Side-chain recognition between a minibinder and a bacterial DUF952 protein

The target was a bacterial DUF952 domain-containing protein.

Target sequence: MSIIYHITPRVDWAKAQKIGEYRPESLTSEGFIHCSTESQAALVANAFYSAQSGLILLVIDPARLTAPLQWDPPAHPAPESAPASLHGEFPHIYGALNLDAVIETRYFSPDAKGIFTFPKA

Starting binder sequence: GISAKFLIVAIGRLFYEVVKRNGSPDPLLRYRRFYRDLEALVRRRGEYKSAEEMVEALREILEKHGLSEDDAERILREFSRLLKEFLQ

Predicted starting complex, target first:
């Protein structure tokens, strides 16, 4: 199974580490945690997090997840002109994210023009 | 209660699962087209006199998008259930 990624504010991740699990608002409002493949992550950031600072990318090993992982169609379909990766299936976690499934965190900051690119290890 | 977004995403996913299971050649395109009609229905909830009217509107949308009667009924059953929570 391929690594999946989640974009979140650094302060939210710090809070989760104190609590012992990560539960973003989307669990309540949509029923799952939004994740991305490597090819999707920067595209999602540019579409939904444009120019935001203070973000990190959670690197998630799906084999370690305790909650169900499902590959769903896009929850917010992009315009037809958008890159092909935004039209494909997205990984969604249907429950809280157990912290030991996060094997790495990376800074995820936009450039001077507010554009995100995938942060290599 | 549940949000409009929760309802739309849940029903959209069920449609996608059905068309994918049925071997549709482009299930993501069919999903995108269905999602547009579904979102319009949910956003226009005030135009309907009852939950039952909304269910019948979705039935027409599902037929427009080519689902069999049996597949449509599965989706309509879940829509009816979630719609009660949405309208509260």
């Amino acid at each position: 199974m391929s690594i999946i990624y989640h974009i979140t504010p650094r302060v939210d991740w710090a809070k989760a580490q104190k609590i012992g699990e990560y539960r973003p608002e989307s669990l309540t409002s949509e029923g799952f945690i939004h994740c991305s493949t490597e090819s999707q992550a920067a595209l999602v950031a540019n579409a939904f997090y444009s120019a935001q600072s203070g973000l990190i990318l959670l690197v998630i090993d799906p084999a370690r997840l305790t909650a169900p992982l499902q590959w769903d169609p896009p929850a917010h379909p992009a315009p037809e002109s958008a890159p092909a990766s935004l039209h494909g299936e997205f990984p969604h976690i249907y429950g809280a994210l157990n912290l030991d499934a996060v094997i790495e965190t990376r800074y995820f900051s936009p450039d001077a023009k507010g554009i995100f690119t995938f942060p290599k290890a | 209660g549940i949000s409009a977004k929760f309802l739309i995403v849940a029903i959209g996913r069920l449609f996608y699962e059905v068309v994918k299971r049925n071997g549709s050649p482009d299930p993501l395109l069919r999903y995108r087209r269905f999602y547009r009609d579904l979102e319009a229905l949910v956003r226009r909830r005030g135009e309907y006199k009852s939950a039952e009217e909304m269910v019948e509107a979705l039935r027409e949308i599902l037929e427009k998008h080519g689902l069999s009667e049996d597949d449509a009924e599965r989706i309509l059953r879940e829509f009816s259930r979630l719609l009660k929570e949405f309208l509260q």

All structures and effects on binding described here were computed, not measured.

The first variant carried V9M, in the binder's first helix, and was a poorer predicted binder. Valine had rested against target F32 and A75. Methionine exchanged these for contact with target E30, suggesting that a longer nonpolar chain fitted the small hydrophobic patch less well. The starting design remained the current lead.

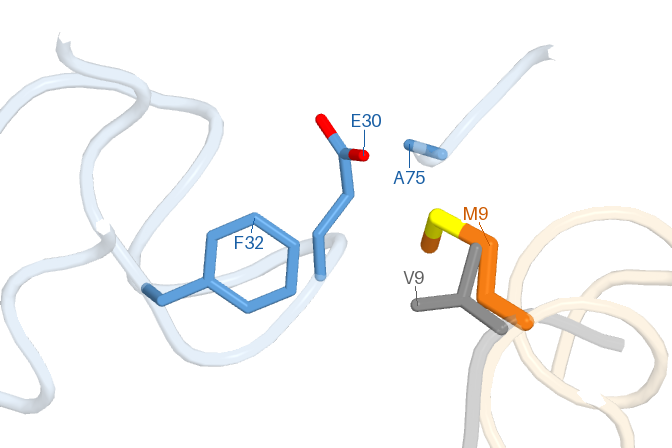
V9M beside target E30, F32 and A75, with the old side chain gray, the new one orange and target residues blue. These views use one predicted model apiece and draw its polar contacts as dashes; the text follows the consensus of the predictions, so the two can differ.

Y31L and R36Y, both in the second helix, together made predicted binding much weaker. Binder Y31 had lain against target P73 and P74 and hydrogen-bonded to the P74 backbone, whereas R36 had no steady contact. The variant could not be placed reliably on the target. Loss of the tyrosine was the likelier cause, though it was not tested alone.

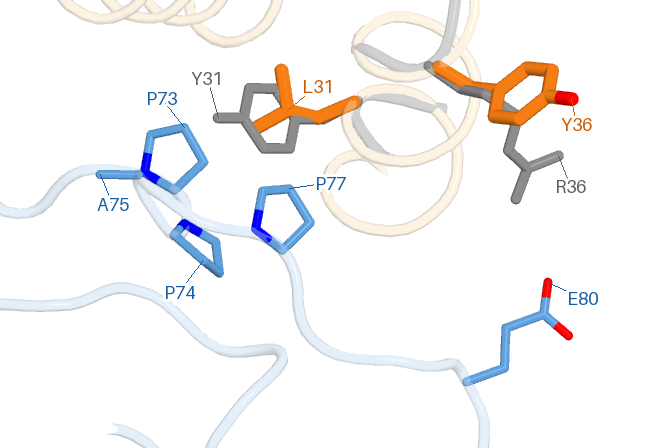
Y31L and R36Y, overlaid on the earlier pose, near target P73, P74, A75 and P77.

The pair Y31I and Y35I was computed to be strongly unfavorable, again leaving the binding mode uncertain. Like its neighbor one turn away, binder Y35 had gripped the target's proline-rich loop, touching P77 and hydrogen-bonding to the A75 backbone. Aromatic rings pair well with prolines, and isoleucine offers neither a flat face nor a hydrogen bond.

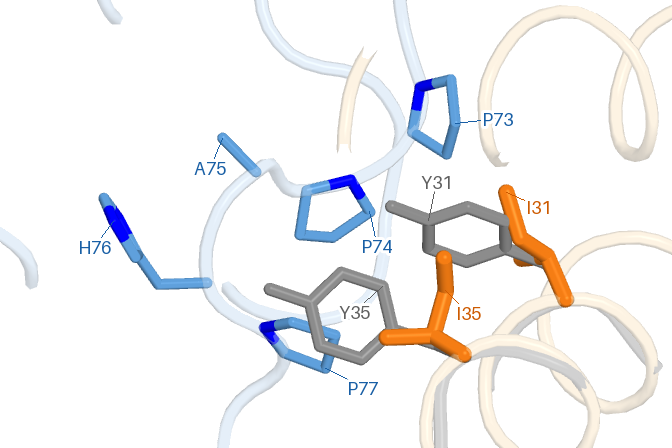
Y31I and Y35I, overlaid on the earlier pose, along target P73 to P77.

With L28M, earlier in the second helix, the binder was predicted to bind more tightly. Leucine had touched target P73 and G88. Methionine kept these and also reached P74 and H87, probably because its flexible, unbranched chain could settle between the two loops. This variant became the current lead.

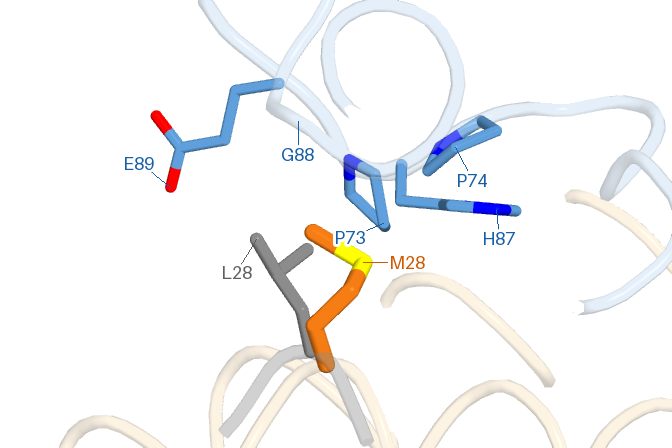
L28M among target P73, P74, H87, G88 and E89.

R45H, farther along the same helix, left predicted binding essentially unchanged. Neither side chain made lasting contact with the target, and the mutation was not kept.

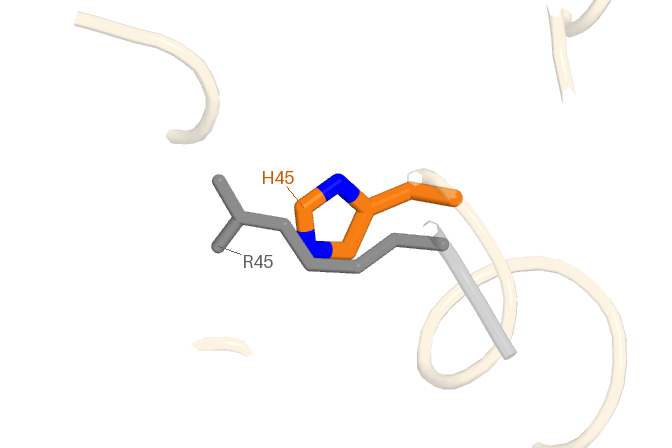
R45H, with no target residue close enough to be drawn.

A variant combining E17R, M28L, L67I and D70R was predicted to bind more weakly. In the first helix, binder R17 gained a salt bridge to target D72 and a hydrogen bond to Q70, which the glutamate had only grazed. Binder positions 67 and 70 stayed out of contact. The return to leucine at 28 gave up target P74 and H87, and plausibly accounted for the decline, since it undid the earlier gain.

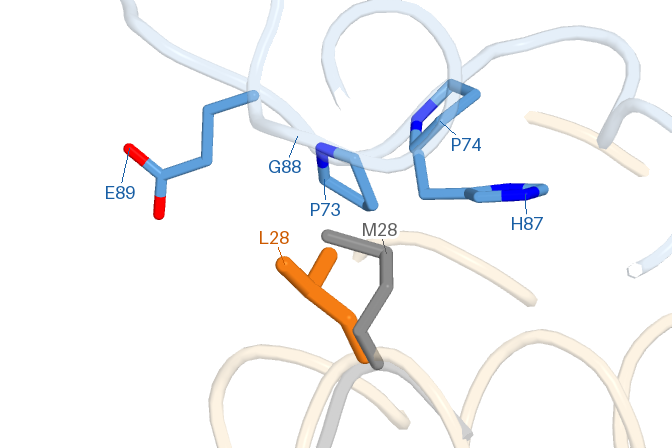
M28L beside target P73, P74, H87, G88 and E89.

Together, F6M and R32Q were predicted to be harmful. In the first helix, methionine still touched target S29 and E30, but the backbone hydrogen bond between binder F6 and S29 was lost. In the second, glutamine kept the bond that binder R32 had made to target H87 but not the one to the A78 backbone. Either loss could have contributed, and M28 remained the only accepted change.

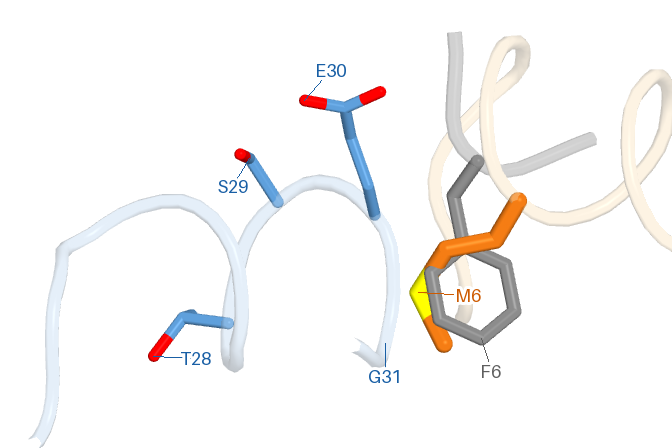
F6M next to target T28, S29, E30 and G31.

The combination of V9S, E17R, R36A and E85R was computed to be about neutral. Serine at binder position 9 lost target A75 and only brushed F32, while R17 again engaged target D72 and Q70, and binder R13 gained contact with target P73. Binder positions 36 and 85 had no regular partners. Gains and losses may have cancelled, and none of the mutations was retained.

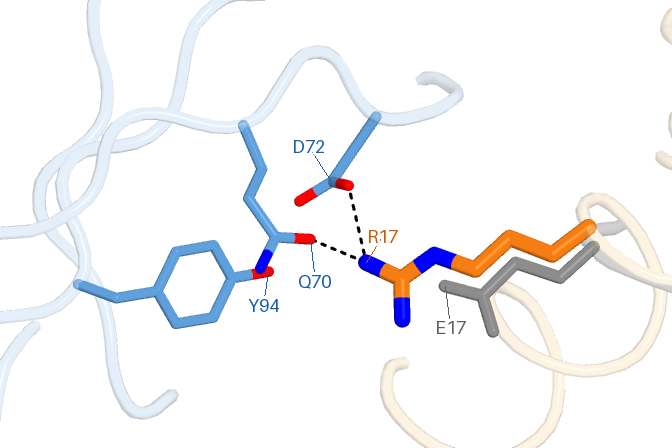
E17R near target Q70, D72 and Y94.

F6Y, Y31F, R32Y and Y35V jointly gave a far poorer predicted binder, for which no dependable complex emerged. The mutations removed the side chains through which binder Y31, R32 and Y35 had hydrogen-bonded to the target backbone at P74, A78 and A75. They also took away the ring lying against target P77 and enlarged the one beside S29 and E30. Blame could not be assigned to any one change.

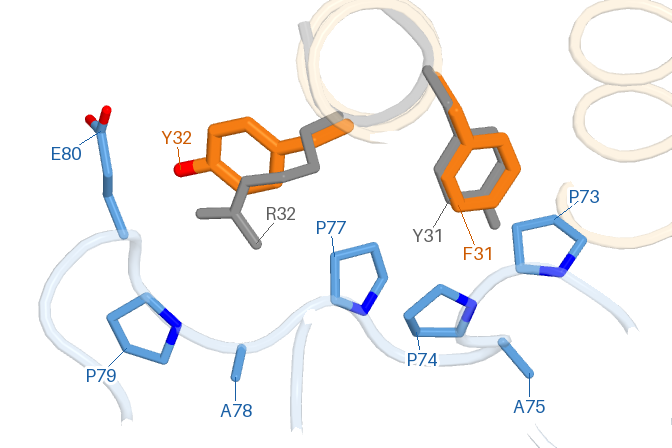
R32Y and Y31F, overlaid on the earlier pose, beside target P73 to A75 and P77 to E80.

R32M alone was predicted to be harmless, though it brought no gain. Methionine replaced the hydrogen bonds to target A78 and H87 with packing against H87 and E80. Target E80 also gained a contact with binder L29 and a salt bridge with binder R33. The arginine's bonds thus appeared replaceable when other contacts compensated. The current lead kept R32.

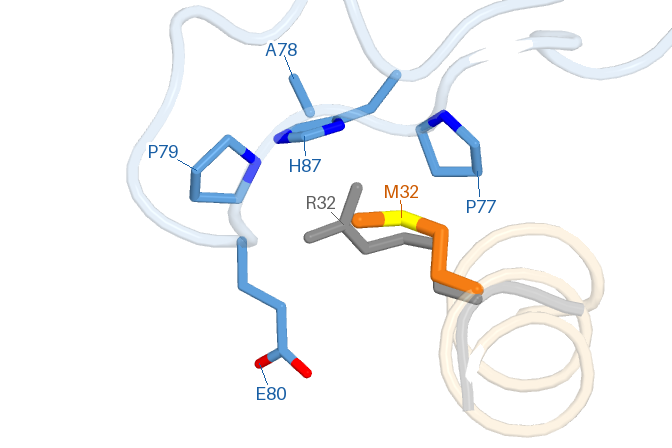
R32M near target P77 to E80 and H87.

Y31W made little difference to predicted binding. Tryptophan lost the hydrogen bond to the target's P74 backbone but spread across P73, P74, H76 and P77. Binder M28 also reached target E89, and binder Y35 reached H76. Broader packing seemed to offset the missing bond, and the variant was set aside.

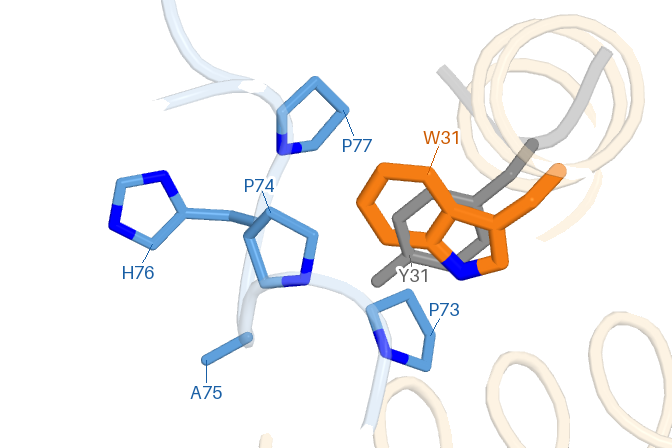
Y31W against target P73 to P77.

In the middle of the first helix, R13W was predicted to be very harmful. Arginine had lain against target D72 and hydrogen-bonded to Y94. With tryptophan the binder had no credible placement, suggesting that a bulky, rigid ring was ill suited to this polar site.

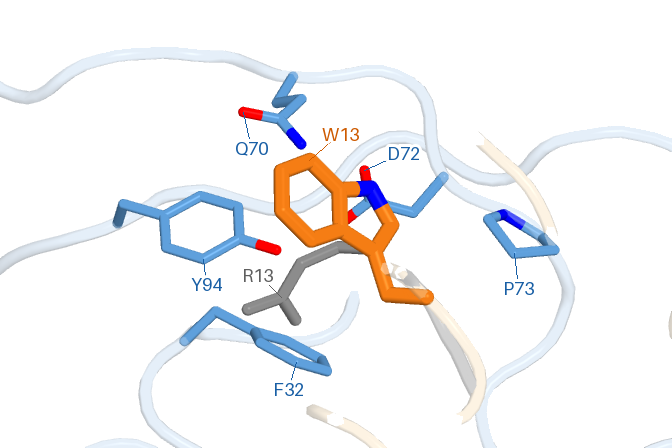
R13W, overlaid on the earlier pose, among target F32, Q70, D72, P73 and Y94.

On its own, E17R left predicted binding about where it was. The arginine formed a salt bridge with target D72, where the glutamate had merely skimmed Q70. The contacts did not explain why this brought no benefit, although exposed ion pairs often yield little because water competes for both charges. The current lead was unchanged.

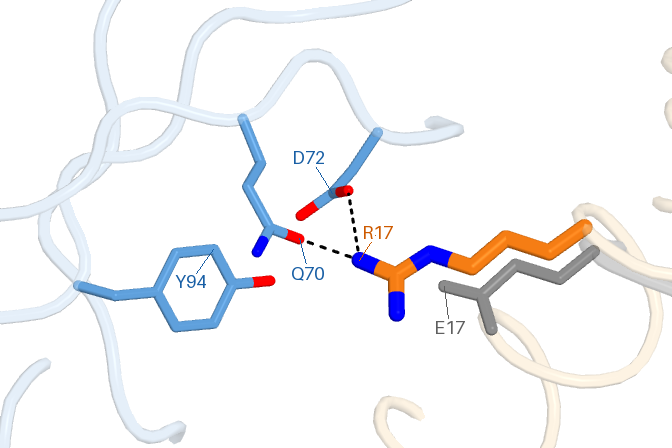
E17R with target Q70, D72 and Y94.

When V9Q and Y31W were introduced together, predicted binding was stronger. Glutamine preserved the valine's contacts with target F32 and A75, and it added packing and a hydrogen bond to E30. Tryptophan covered the proline-rich loop as before, with the same extra contacts from binder M28 and Y35. Since Y31W alone had been neutral, the gain probably came from glutamine or from the pairing. Unlike methionine or serine, glutamine at this position had both the reach and the polar tip to bond with E30. Both mutations joined M28 in the current lead.

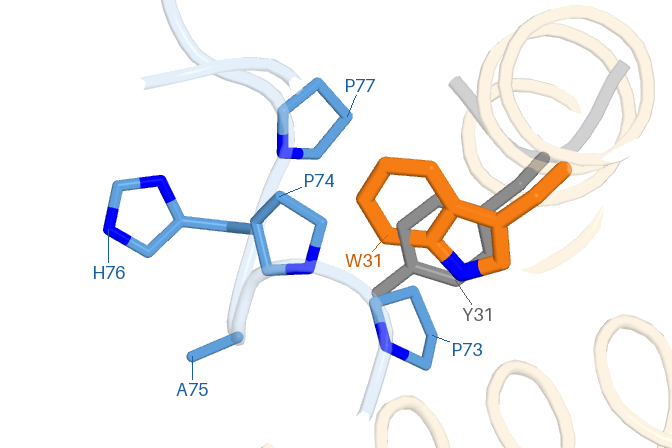
Y31W along target P73, P74, A75, H76 and P77.

Y16R, in the first helix, was computed to be highly unfavorable. Tyrosine had fitted against target P73 and E89 while hydrogen-bonding to E89. Arginine might in principle have paired with that glutamate, but the variant found no well-defined position on the target. Complementary charge apparently could not replace the ring.

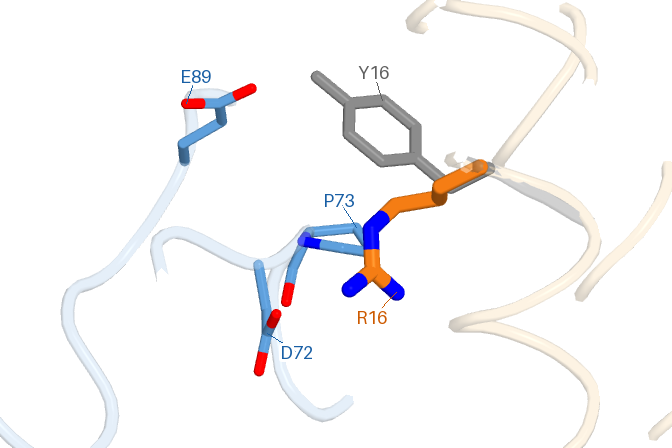
Y16R, overlaid on the earlier pose, near target D72, P73 and E89.

The variant with Y16N and K20N was likewise predicted to bind far more weakly, and its placement was unreliable. It gave up both the tyrosine's contacts and the salt bridge from binder K20 to target E89. The asparagines were probably too short to restore them, though the separate cost of losing K20 remained unknown.

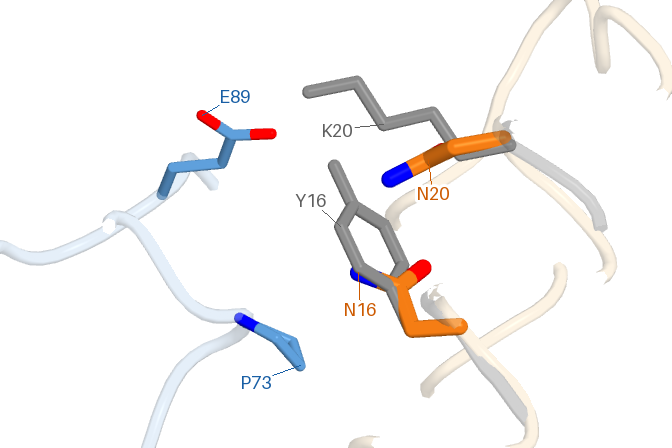
Y16N and K20N, overlaid on the earlier pose, opposite target P73 and E89.

The set F6A, R13N, E17R and E69G was predicted to be helpful. Asparagine at binder position 13 lost its predecessor's packing against target P73 and Y94 but hydrogen-bonded to both D72 and Y94. Binder E17 had sat near the like charge of target D72, whereas R17 formed a salt bridge with it and a hydrogen bond to Y94. Alanine at binder position 6 gave up target E30 and only lightly met S29, and position 69 lay in a loop out of contact. Binder K5 also lost its packing against target E30, as did Q9 against E30 and F32.

No single mutation could be credited. E17R had been neutral in an earlier lead that retained R13, so one possibility was that shortening residue 13 let the two positions share the polar site more effectively. All four mutations were kept.

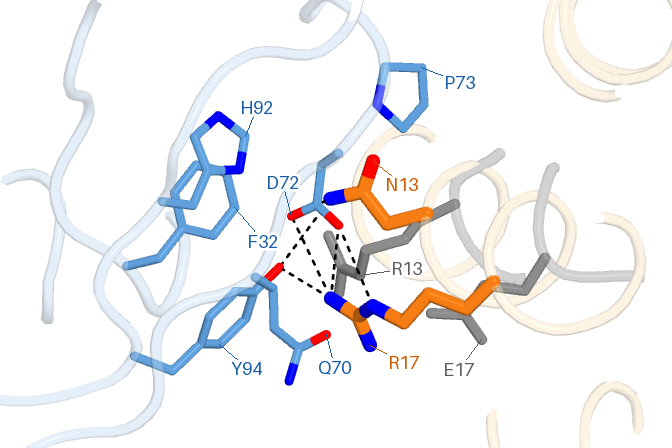
R13N and E17R among target F32, Q70, D72, P73, H92 and Y94.

This last variant was the best overall. It carried F6A, V9Q, R13N, E17R, L28M, Y31W and E69G, had a confidently modelled interface, and was a much better predicted binder than the starting design.

Final binder sequence: GISAKALIQAIGNLFYRVVKRNGSPDPMLRWRRFYRDLEALVRRRGEYKSAEEMVEALREILEKHGLSGDDAERILREFSRLLKEFLQ

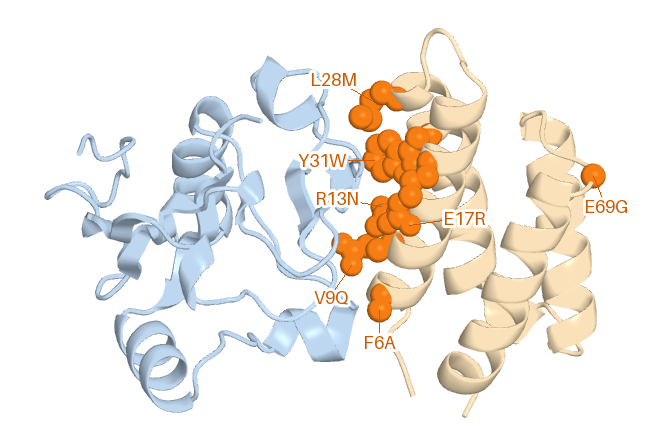
The final complex, with the target pale blue, the binder pale orange and the side chains that differ from the start as orange spheres.

Taken together, the predictions favored broad packing against the target's proline-rich loop, from P73 to P77. That meant tryptophan or tyrosine at binder position 31, tyrosine at 35, and methionine rather than leucine at 28, reaching across to target G88 and E89. Binder Y16 linked target P73 to E89, with K20 supplying a salt bridge beside it. Position 32 accepted arginine or methionine.

Along the rest of the first helix, the predictions favored well-matched polar groups: glutamine at 9 for target E30, and asparagine at 13 with arginine at 17 for target D72 and Y94, each supported only in combination with other mutations. Position 6 did not need its ring in the final design. The changes to avoid were methionine at 9, tryptophan at 13 and loss of the ring at 16, and every variant that put an aliphatic side chain at 31 or 35 was a far poorer predicted binder.